# Fitting a nanobody to a TonB C-terminal domain-containing protein

How can a binder grip a surface that mixes proline, valine and alanine with acidic side chains and exposed backbone? Covering nonpolar groups is generally favorable, but any polar group buried along with them loses its water and needs a new partner. A site made mostly of loops on a TonB C-terminal domain-containing protein from Roseateles poses this problem for a nanobody. All structures and binding effects described here are computed, not measured.

Target: MRFFELFMVMVLAGASSFTSAAPSKLEPGRCPVKPPPQLSDKRLPNGEFFMTARYLLKADGAIEQITVEGKGPESFRRAIADAIRAYECVPAAADQEIESEFRIRIS

Starting nanobody: QVQLVESGGGLVQAGDSLRLSCAASGRTFSLLGMGWFRQAPGKERERVASIIISRGITDYADSVKGRFTISRDNAKRTLYLQMNTLKPEDTAVYYCAANTRRKRGYWGQGTQVTVSS

Modelled complex:
């Protein structure tokens, strides 16, 4: 909840401009099994690539709304998304919006 | 399709031990993870301990590490929480929760633990 917004009228329907909490980091121990991204394309560019993944982690462990942003091949973004879909997570009390950073280095 | 029933709560004194049980019934073949959660009056529900059943991987909240132990008896389909060296701040309703590989979640009704000083 943004404390600057205490004086404003909340419009629930169509209130996308009043989105509440910022995404959180994944809690240690929430997803004990996290397969690493698999980069199987044999024509990978050399370099260092930084990717930001965002997803909705449901209380029951389901993962939805995965987006991956960053400069680099689309295959890198797809590999990260596929890895996140394979996470095994324990239950939680509430749904959480998660943001995770990935660093990929090809040498 | 999965029912969870907690038991073992009660009133104890600081320093005491208590063991909670969570009996799981129904279609338990598909269970992936289980855990214990607690909610004190006026606080948000928090994770206490959890386990990935097939892998035996456990995790604990910092506030309970070294004092609480999660375990499971697969034959009885029962999850346990051994709580040692209890403190007044451990007072809460304790909930058992589980999810399936198909990402369905289940909660028990809770059991009260009260620790007096």
């Amino acid at each position: 909840m943004r404390f600057f917004e205490l004086f404003m009228v909340m419009v629930l329907a169509g209130a996308s401009s009043f989105t509440s909490a910022a995404p959180s980091k994944l809690e240690p121990g929430r997803c004990p099994v996290k397969p690493p991204p698999q980069l199987s394309d044999k024509r990978l560019p050399n370099g260092e690539f930084f990717m930001t993944a965002r997803y909705l982690l449901k209380a029951d462990g389901a993962i939805e709304q995965i987006t991956v942003e960053g400069k680099g091949p689309e295959s890198f973004r797809r590999a990260i998304a596929d890895a996140i879909r394979a996470y095994e997570c324990v239950p939680a009390a509430a749904d959480q919006e998660i943001e995770s950073e990935f660093r990929i280095r090809i040498s | 399709q999965v029912q969870l029933v907690e038991s073992g709560g009660g009133l104890v004194q600081a320093g005491d031990s208590l063991r909670l049980s969570c009996a799981a019934s129904g279609r338990t073949f598909s269970l992936l993870g289980m855990g214990w959660f607690r909610q004190a009056p006026g606080k948000e529900r928090e994770r206490v301990a959890s386990i990935i059943i097939s892998r035996g991987i456990t995790d604990y909240a910092d506030s309970v590490k070294g004092r609480f132990t999660i375990s499971r008896d697969n034959a009885k389909r029962t999850l346990y929480l051994q709580m040692n060296t209890l403190k007044p701040e451990d007072t809460a309703v304790y909930y058992c929760a589980a999810n399936t590989r198909r990402k369905r979640g289940y909660w028990g009704q809770g059991t009260q633990v009260t620790v007096s000083s």

Numbering runs sequentially along each chain rather than following an antibody scheme. In the starting model, the nanobody's CDR2 loop covers target P32, V33 and V90, CDR1 meets E88, and CDR3 reaches D60 to A62, C89 and P91. Framework residues F37, R45 and W107 lie against target P91 to A93.

Every substitution is in the nanobody. Each candidate is made from, and compared with, the current lead, which is the starting design until a better one replaces it.

## The loops around target V90 and P91

Q: I52 in CDR2 rests on target P32 and V90, while G105 in CDR3 grazes target D60. What do I52V and G105R do together?

A: The candidate ranks far worse, with no reliable binding geometry. Valine may cover the nonpolar patch less well, or arginine may be hard to accommodate; the two effects cannot be separated.

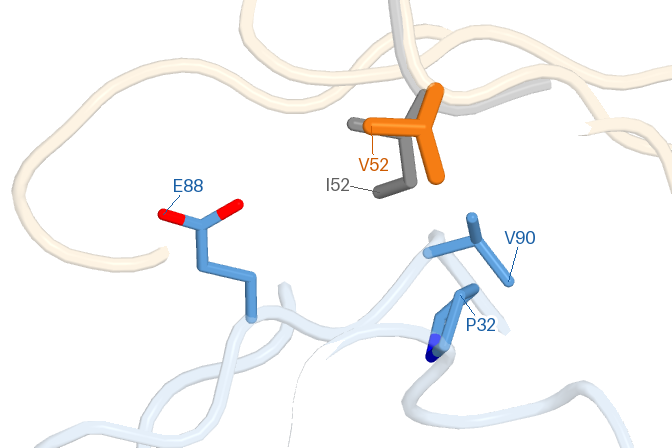
I52V overlaid on the earlier design's pose, with the old side chain gray, the new one orange and target P32, E88 and V90 blue. Each close-up shows one of several predicted models, with close polar atoms joined by dashes; some don't hold up in repeat predictions, and the text doesn't count them.

Q: A97 in CDR3 sits against target P91. How does A97L fare?

A: It is strongly disfavored by the calculation, which cannot place the nanobody with confidence. A space that suits a methyl group is probably too tight for leucine.

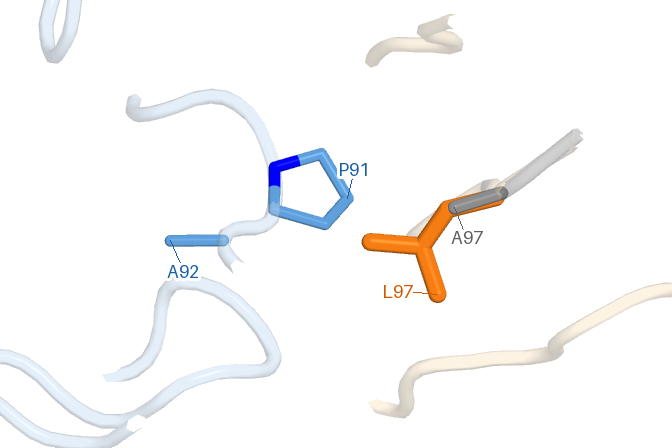
A97L beside target P91 and A92.

Q: G33 in CDR1 brushes target P91, and R104 in CDR3 brushes target D60. What follows from G33I with R104S?

A: The pair ranks far worse and yields no dependable complex. Isoleucine may crowd the interface, or serine may forfeit an attraction to D60, but neither substitution is isolated.

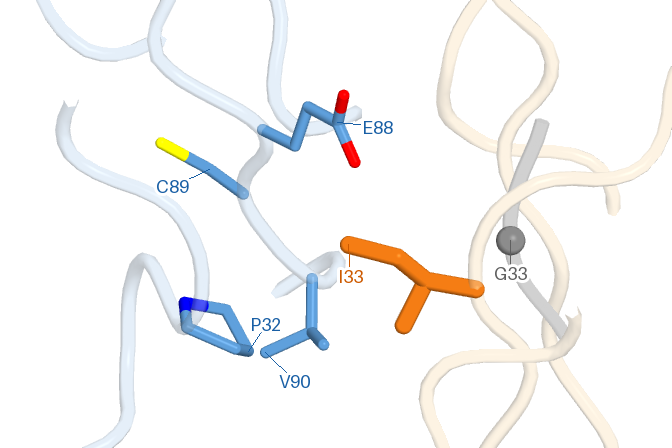
G33I with target P32, E88, C89 and V90.

## CDR3 near target D60

Q: Binder R104 has only that marginal contact with target D60. What about R104K?

A: This candidate ranks better and becomes the current lead. Lysine also just grazes D60, and framework R47 loses its hydrogen bond to the backbone of target P28. The positive charge is conserved, but the contacts do not explain the gain.

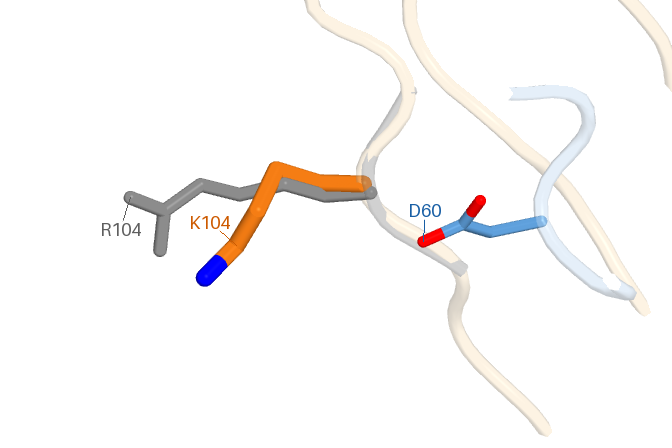
R104K near target D60.

Q: N99 in CDR3 hydrogen-bonds to the backbone of target D60 and C89 and leans on P91. How does N99D compare?

A: It ranks far worse, and no convincing arrangement emerges. Aspartate keeps the shape but lacks the amide's hydrogen-bond donor, and it probably brings a negative charge too close to backbone carbonyls and D60.

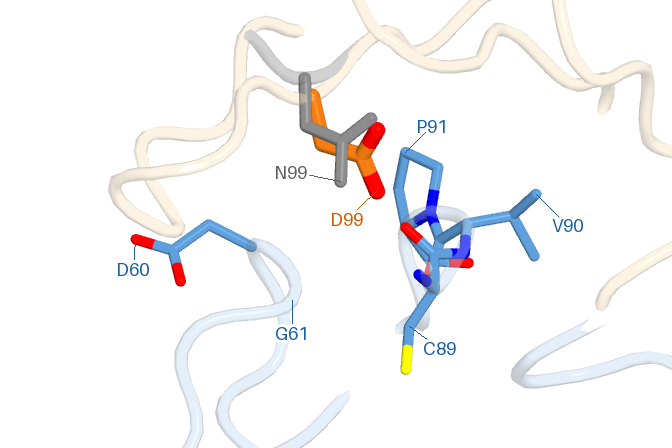
N99D overlaid on the earlier design's pose, with target D60, C89 and P91.

## CDR2 and its neighbors

Q: S54 in CDR2 makes no lasting contact with the target. What does S54R do?

A: The calculation disfavors it. Arginine finds no steady partner either, so direct contacts offer no explanation.

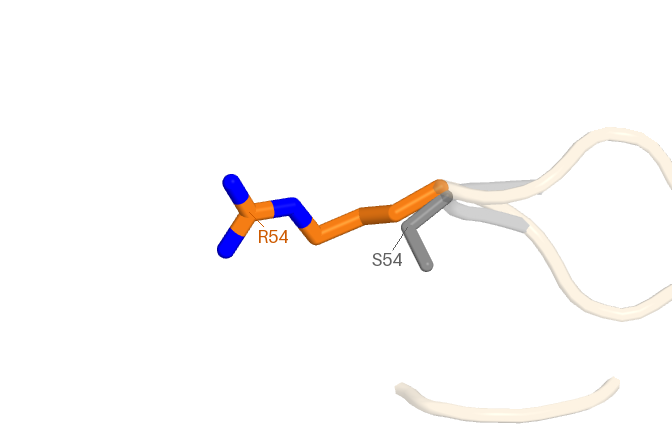
S54R, with no target residue near enough to draw.

Q: Binder G33 lightly touches target V90 and P91, while R55 in CDR2 lies on target V33 and forms a salt bridge with E88. How do G33S and R55D fare together?

A: They rank far worse, leaving the binding mode unresolved. Turning a salt bridge into a pair of repelling acids is a plausible cause, although serine may contribute.

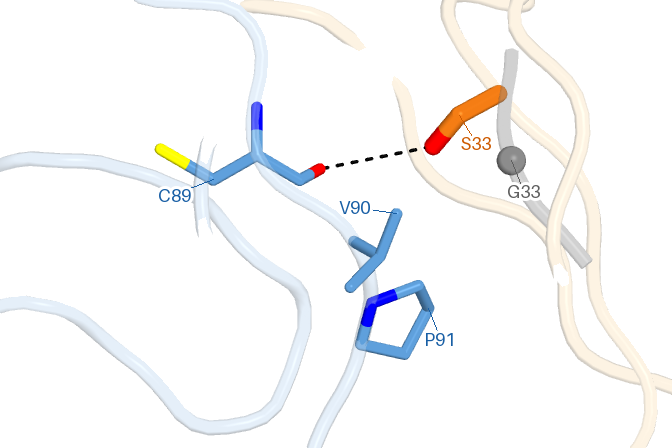
G33S beside target C89, V90 and P91.

Q: Binder D59, in CDR2, rests against target G29. What is the effect of D59K?

A: The calculation strongly disfavors it and finds no trustworthy placement. Lysine may be too long here, or its charge may be unwelcome near target R30.

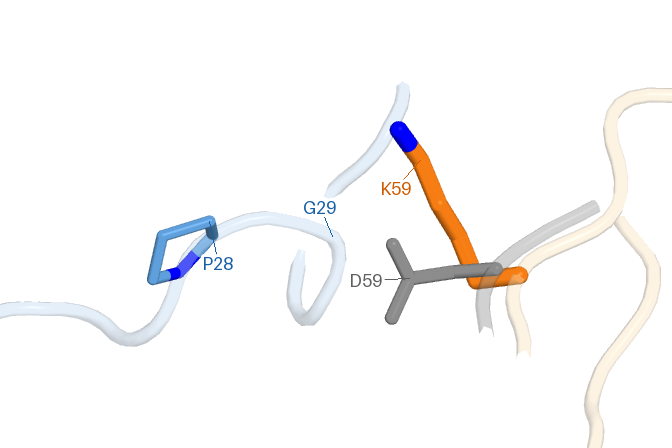
D59K beside target P28 and G29.

## Along target E88 to P91 and beside P32

Q: Binder N99 links the backbone of target D60 and C89 next to P91. How does N99H perform?

A: It ranks far worse, without a well-defined complex. Histidine can donate a hydrogen bond, but its larger ring probably cannot match the amide's geometry. Together with N99D, this suggests that both shape and bonding pattern matter.

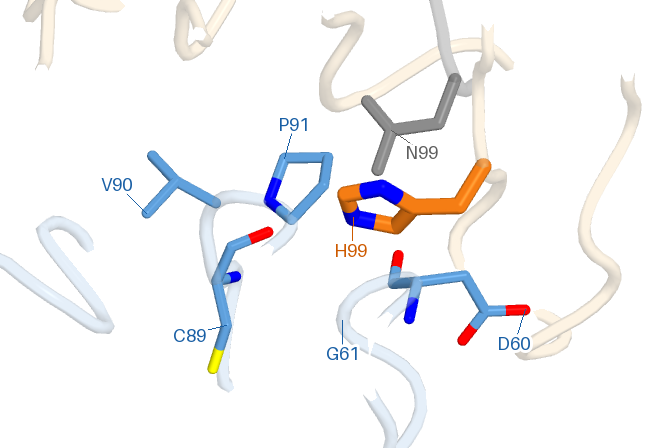
N99H among target D60, G61, C89, V90 and P91.

Q: I57 in CDR2 lies against target P32. What happens with I57P?

A: The candidate is heavily disfavored, and its position on the target is uncertain. Proline has less reach, lacks a backbone NH and restricts the chain, so it may both lose the contact and distort CDR2.

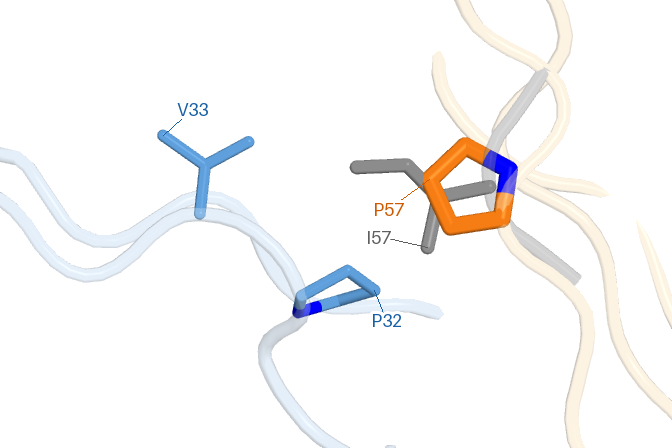
I57P beside target P32 and V33.

Q: S50 in CDR2 contacts target V90. Where does S50F rank?

A: It ranks far below the current lead, with no credible fit. Although phenylalanine suits valine chemically, there is probably no room for its ring.

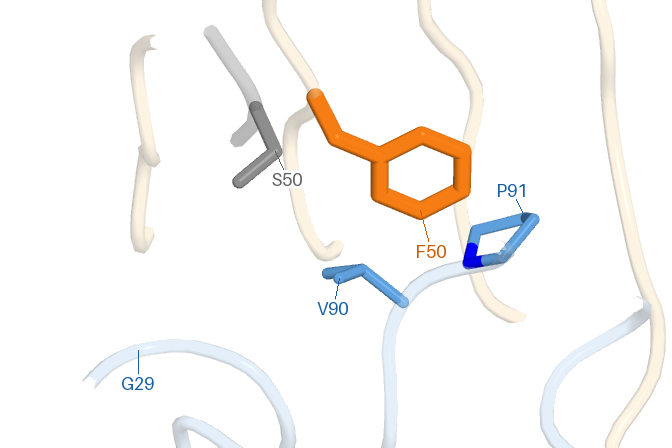
S50F with target G29, V90 and P91.

Q: L32 in CDR1 lies along target E88. What does L32K bring?

A: It is strongly disfavored, and no reliable complex supports a new salt bridge. Leucine's branched, nonpolar shape may matter more here than an opposite charge.

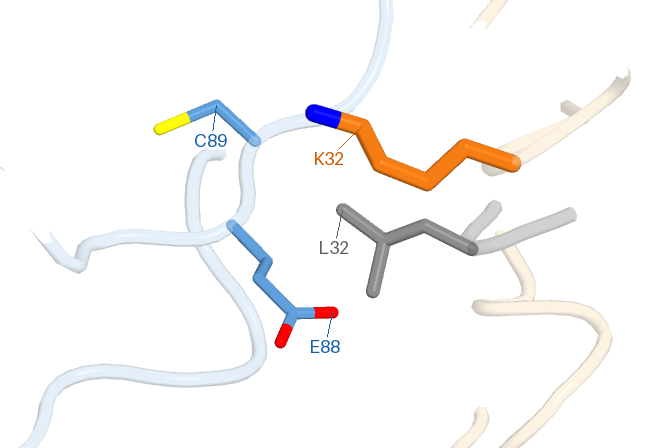
L32K beside target E88 and C89.

Q: Binder I57 still covers target P32. How does I57R fare?

A: This substitution ranks far worse and gives no settled binding mode. Since arginine lacks proline's backbone restrictions, the two results suggest that isoleucine's nonpolar fit against P32 is itself important.

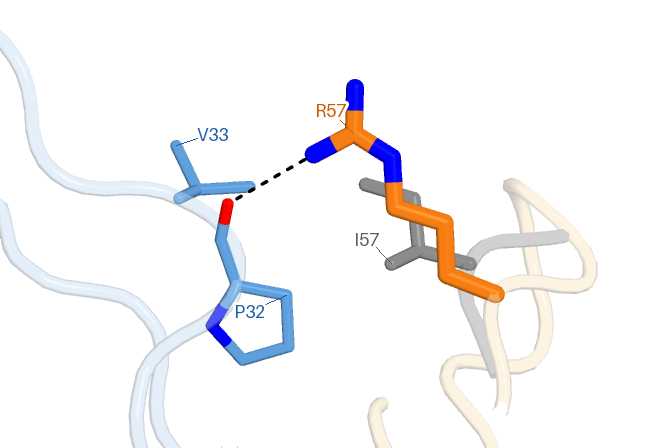
I57R beside target P32 and V33.

## Around target D60 and E88

Q: K103 in CDR3 lies across target G61 and A62, in a strand. What does K103R change?

A: The candidate ranks worse. Arginine keeps the charge and touches the same residues, so the contacts leave the loss unexplained; its broad, flat tip may fit less comfortably.

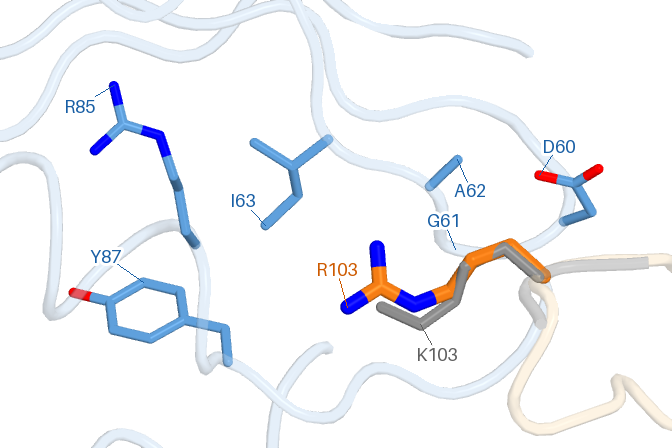
K103R with target G61, A62 and neighbors including D60, R85 and Y87.

Q: R101 in CDR3 has no persistent target contact. How does R101Y compare?

A: It is favored by the calculation and joins R104K in the current lead. Tyrosine only skims target E88, which hardly accounts for the gain. An effect on the loop's shape or crowded positive charge is possible.

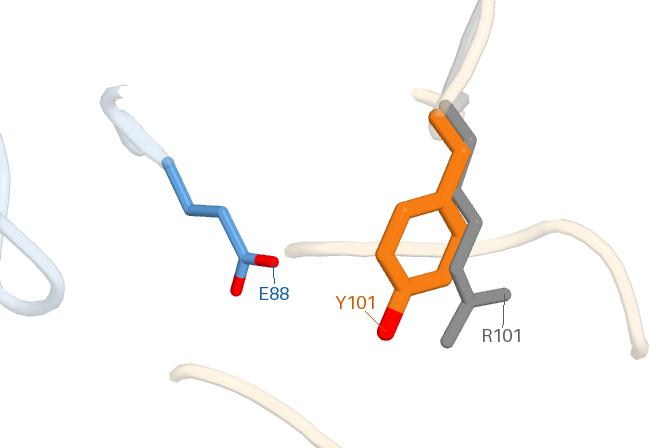
R101Y near target E88.

Q: Binder K103 rests on target G61 and A62. What follows from K103I?

A: It ranks far worse, with no dependable placement. Isoleucine removes the charge and branches close to the backbone. Taken with K103R, this suggests a preference for a slender, flexible, positive side chain.

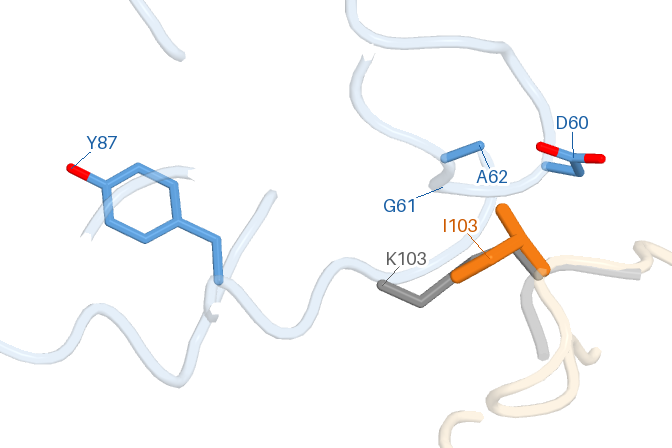
K103I with target D60, G61, A62 and Y87.

Q: Binder R55 touches target V33 and pairs with E88. What does R55L do?

A: The calculation strongly disfavors it and reaches no clear arrangement. Leucine could offer nonpolar contact to V33 but cannot form the salt bridge, whose loss would also fit the result for the candidate containing R55D.

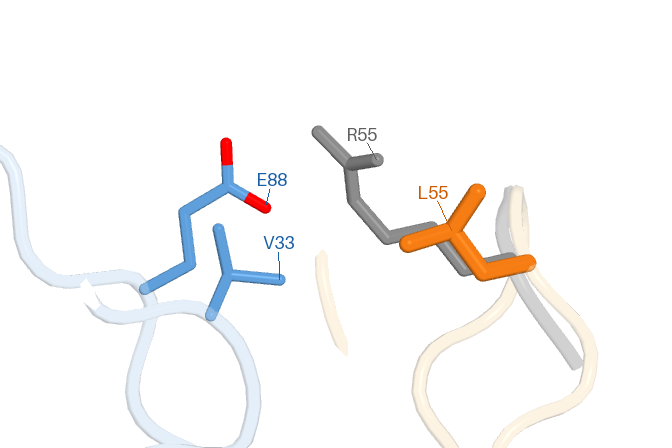
R55L overlaid on the earlier design's pose, with target V33 and E88.

Q: Binder G33 only just reaches target V90 and P91, and binder G105 grazes target D60. How do G33A and G105L fare together?

A: The pair ranks better and is carried forward. A33 now sits against target V90, L105 covers target A59, D60 and P91, and framework R47 gains contact with V90. The added nonpolar groups probably fill gaps left by glycine, though neither substitution can be credited alone.

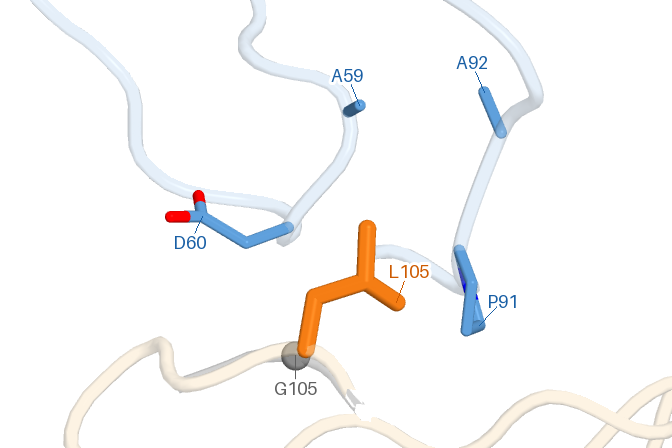
G105L with target A59, D60, P91 and A92.

## The whole interface

The best design carries G33A, R101Y, R104K and G105L. It ranks far better than the start, and its interface is predicted with confidence.

Final nanobody: QVQLVESGGGLVQAGDSLRLSCAASGRTFSLLAMGWFRQAPGKERERVASIIISRGITDYADSVKGRFTISRDNAKRTLYLQMNTLKPEDTAVYYCAANTYRKKLYWGQGTQVTVSS

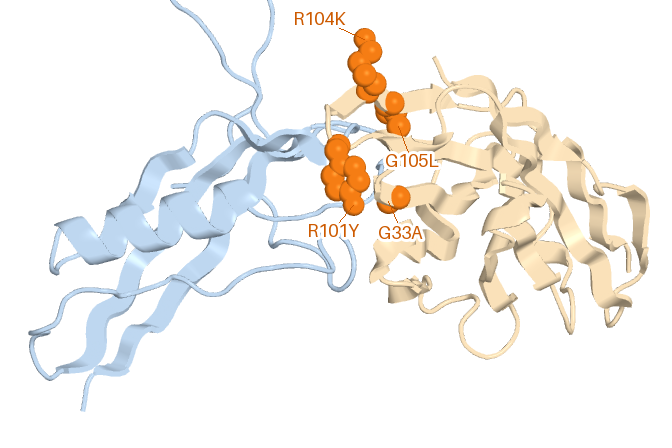
The final complex, with the target pale blue, the binder pale orange and side chains that differ from the start as orange spheres.

The predictions favor a closely fitted, largely nonpolar cover over target P32, V90 and P91. On the binder, that means isoleucine at 57 and probably at 52, with small side chains at 50 and 97. Alanine at 33 and leucine at 105 are favored as a pair. Framework F37, R45 and W107 extend the cover to target A93, although no candidate tests them.

Around this patch, the predictions favor the amide of binder N99 for the target backbone, R55 and L32 for target E88, and K103 for target G61 and A62. Binder Y101 and K104 are also preferred, for reasons their faint contacts leave open.

The changes to avoid, for the sake of predicted binding, are bulk at binder positions 50 and 97, positive charge at 32, 54, 57 or 59, proline at 57, and replacement of R55, N99 or K103. At 99 and 103, even a close chemical relative ranks worse.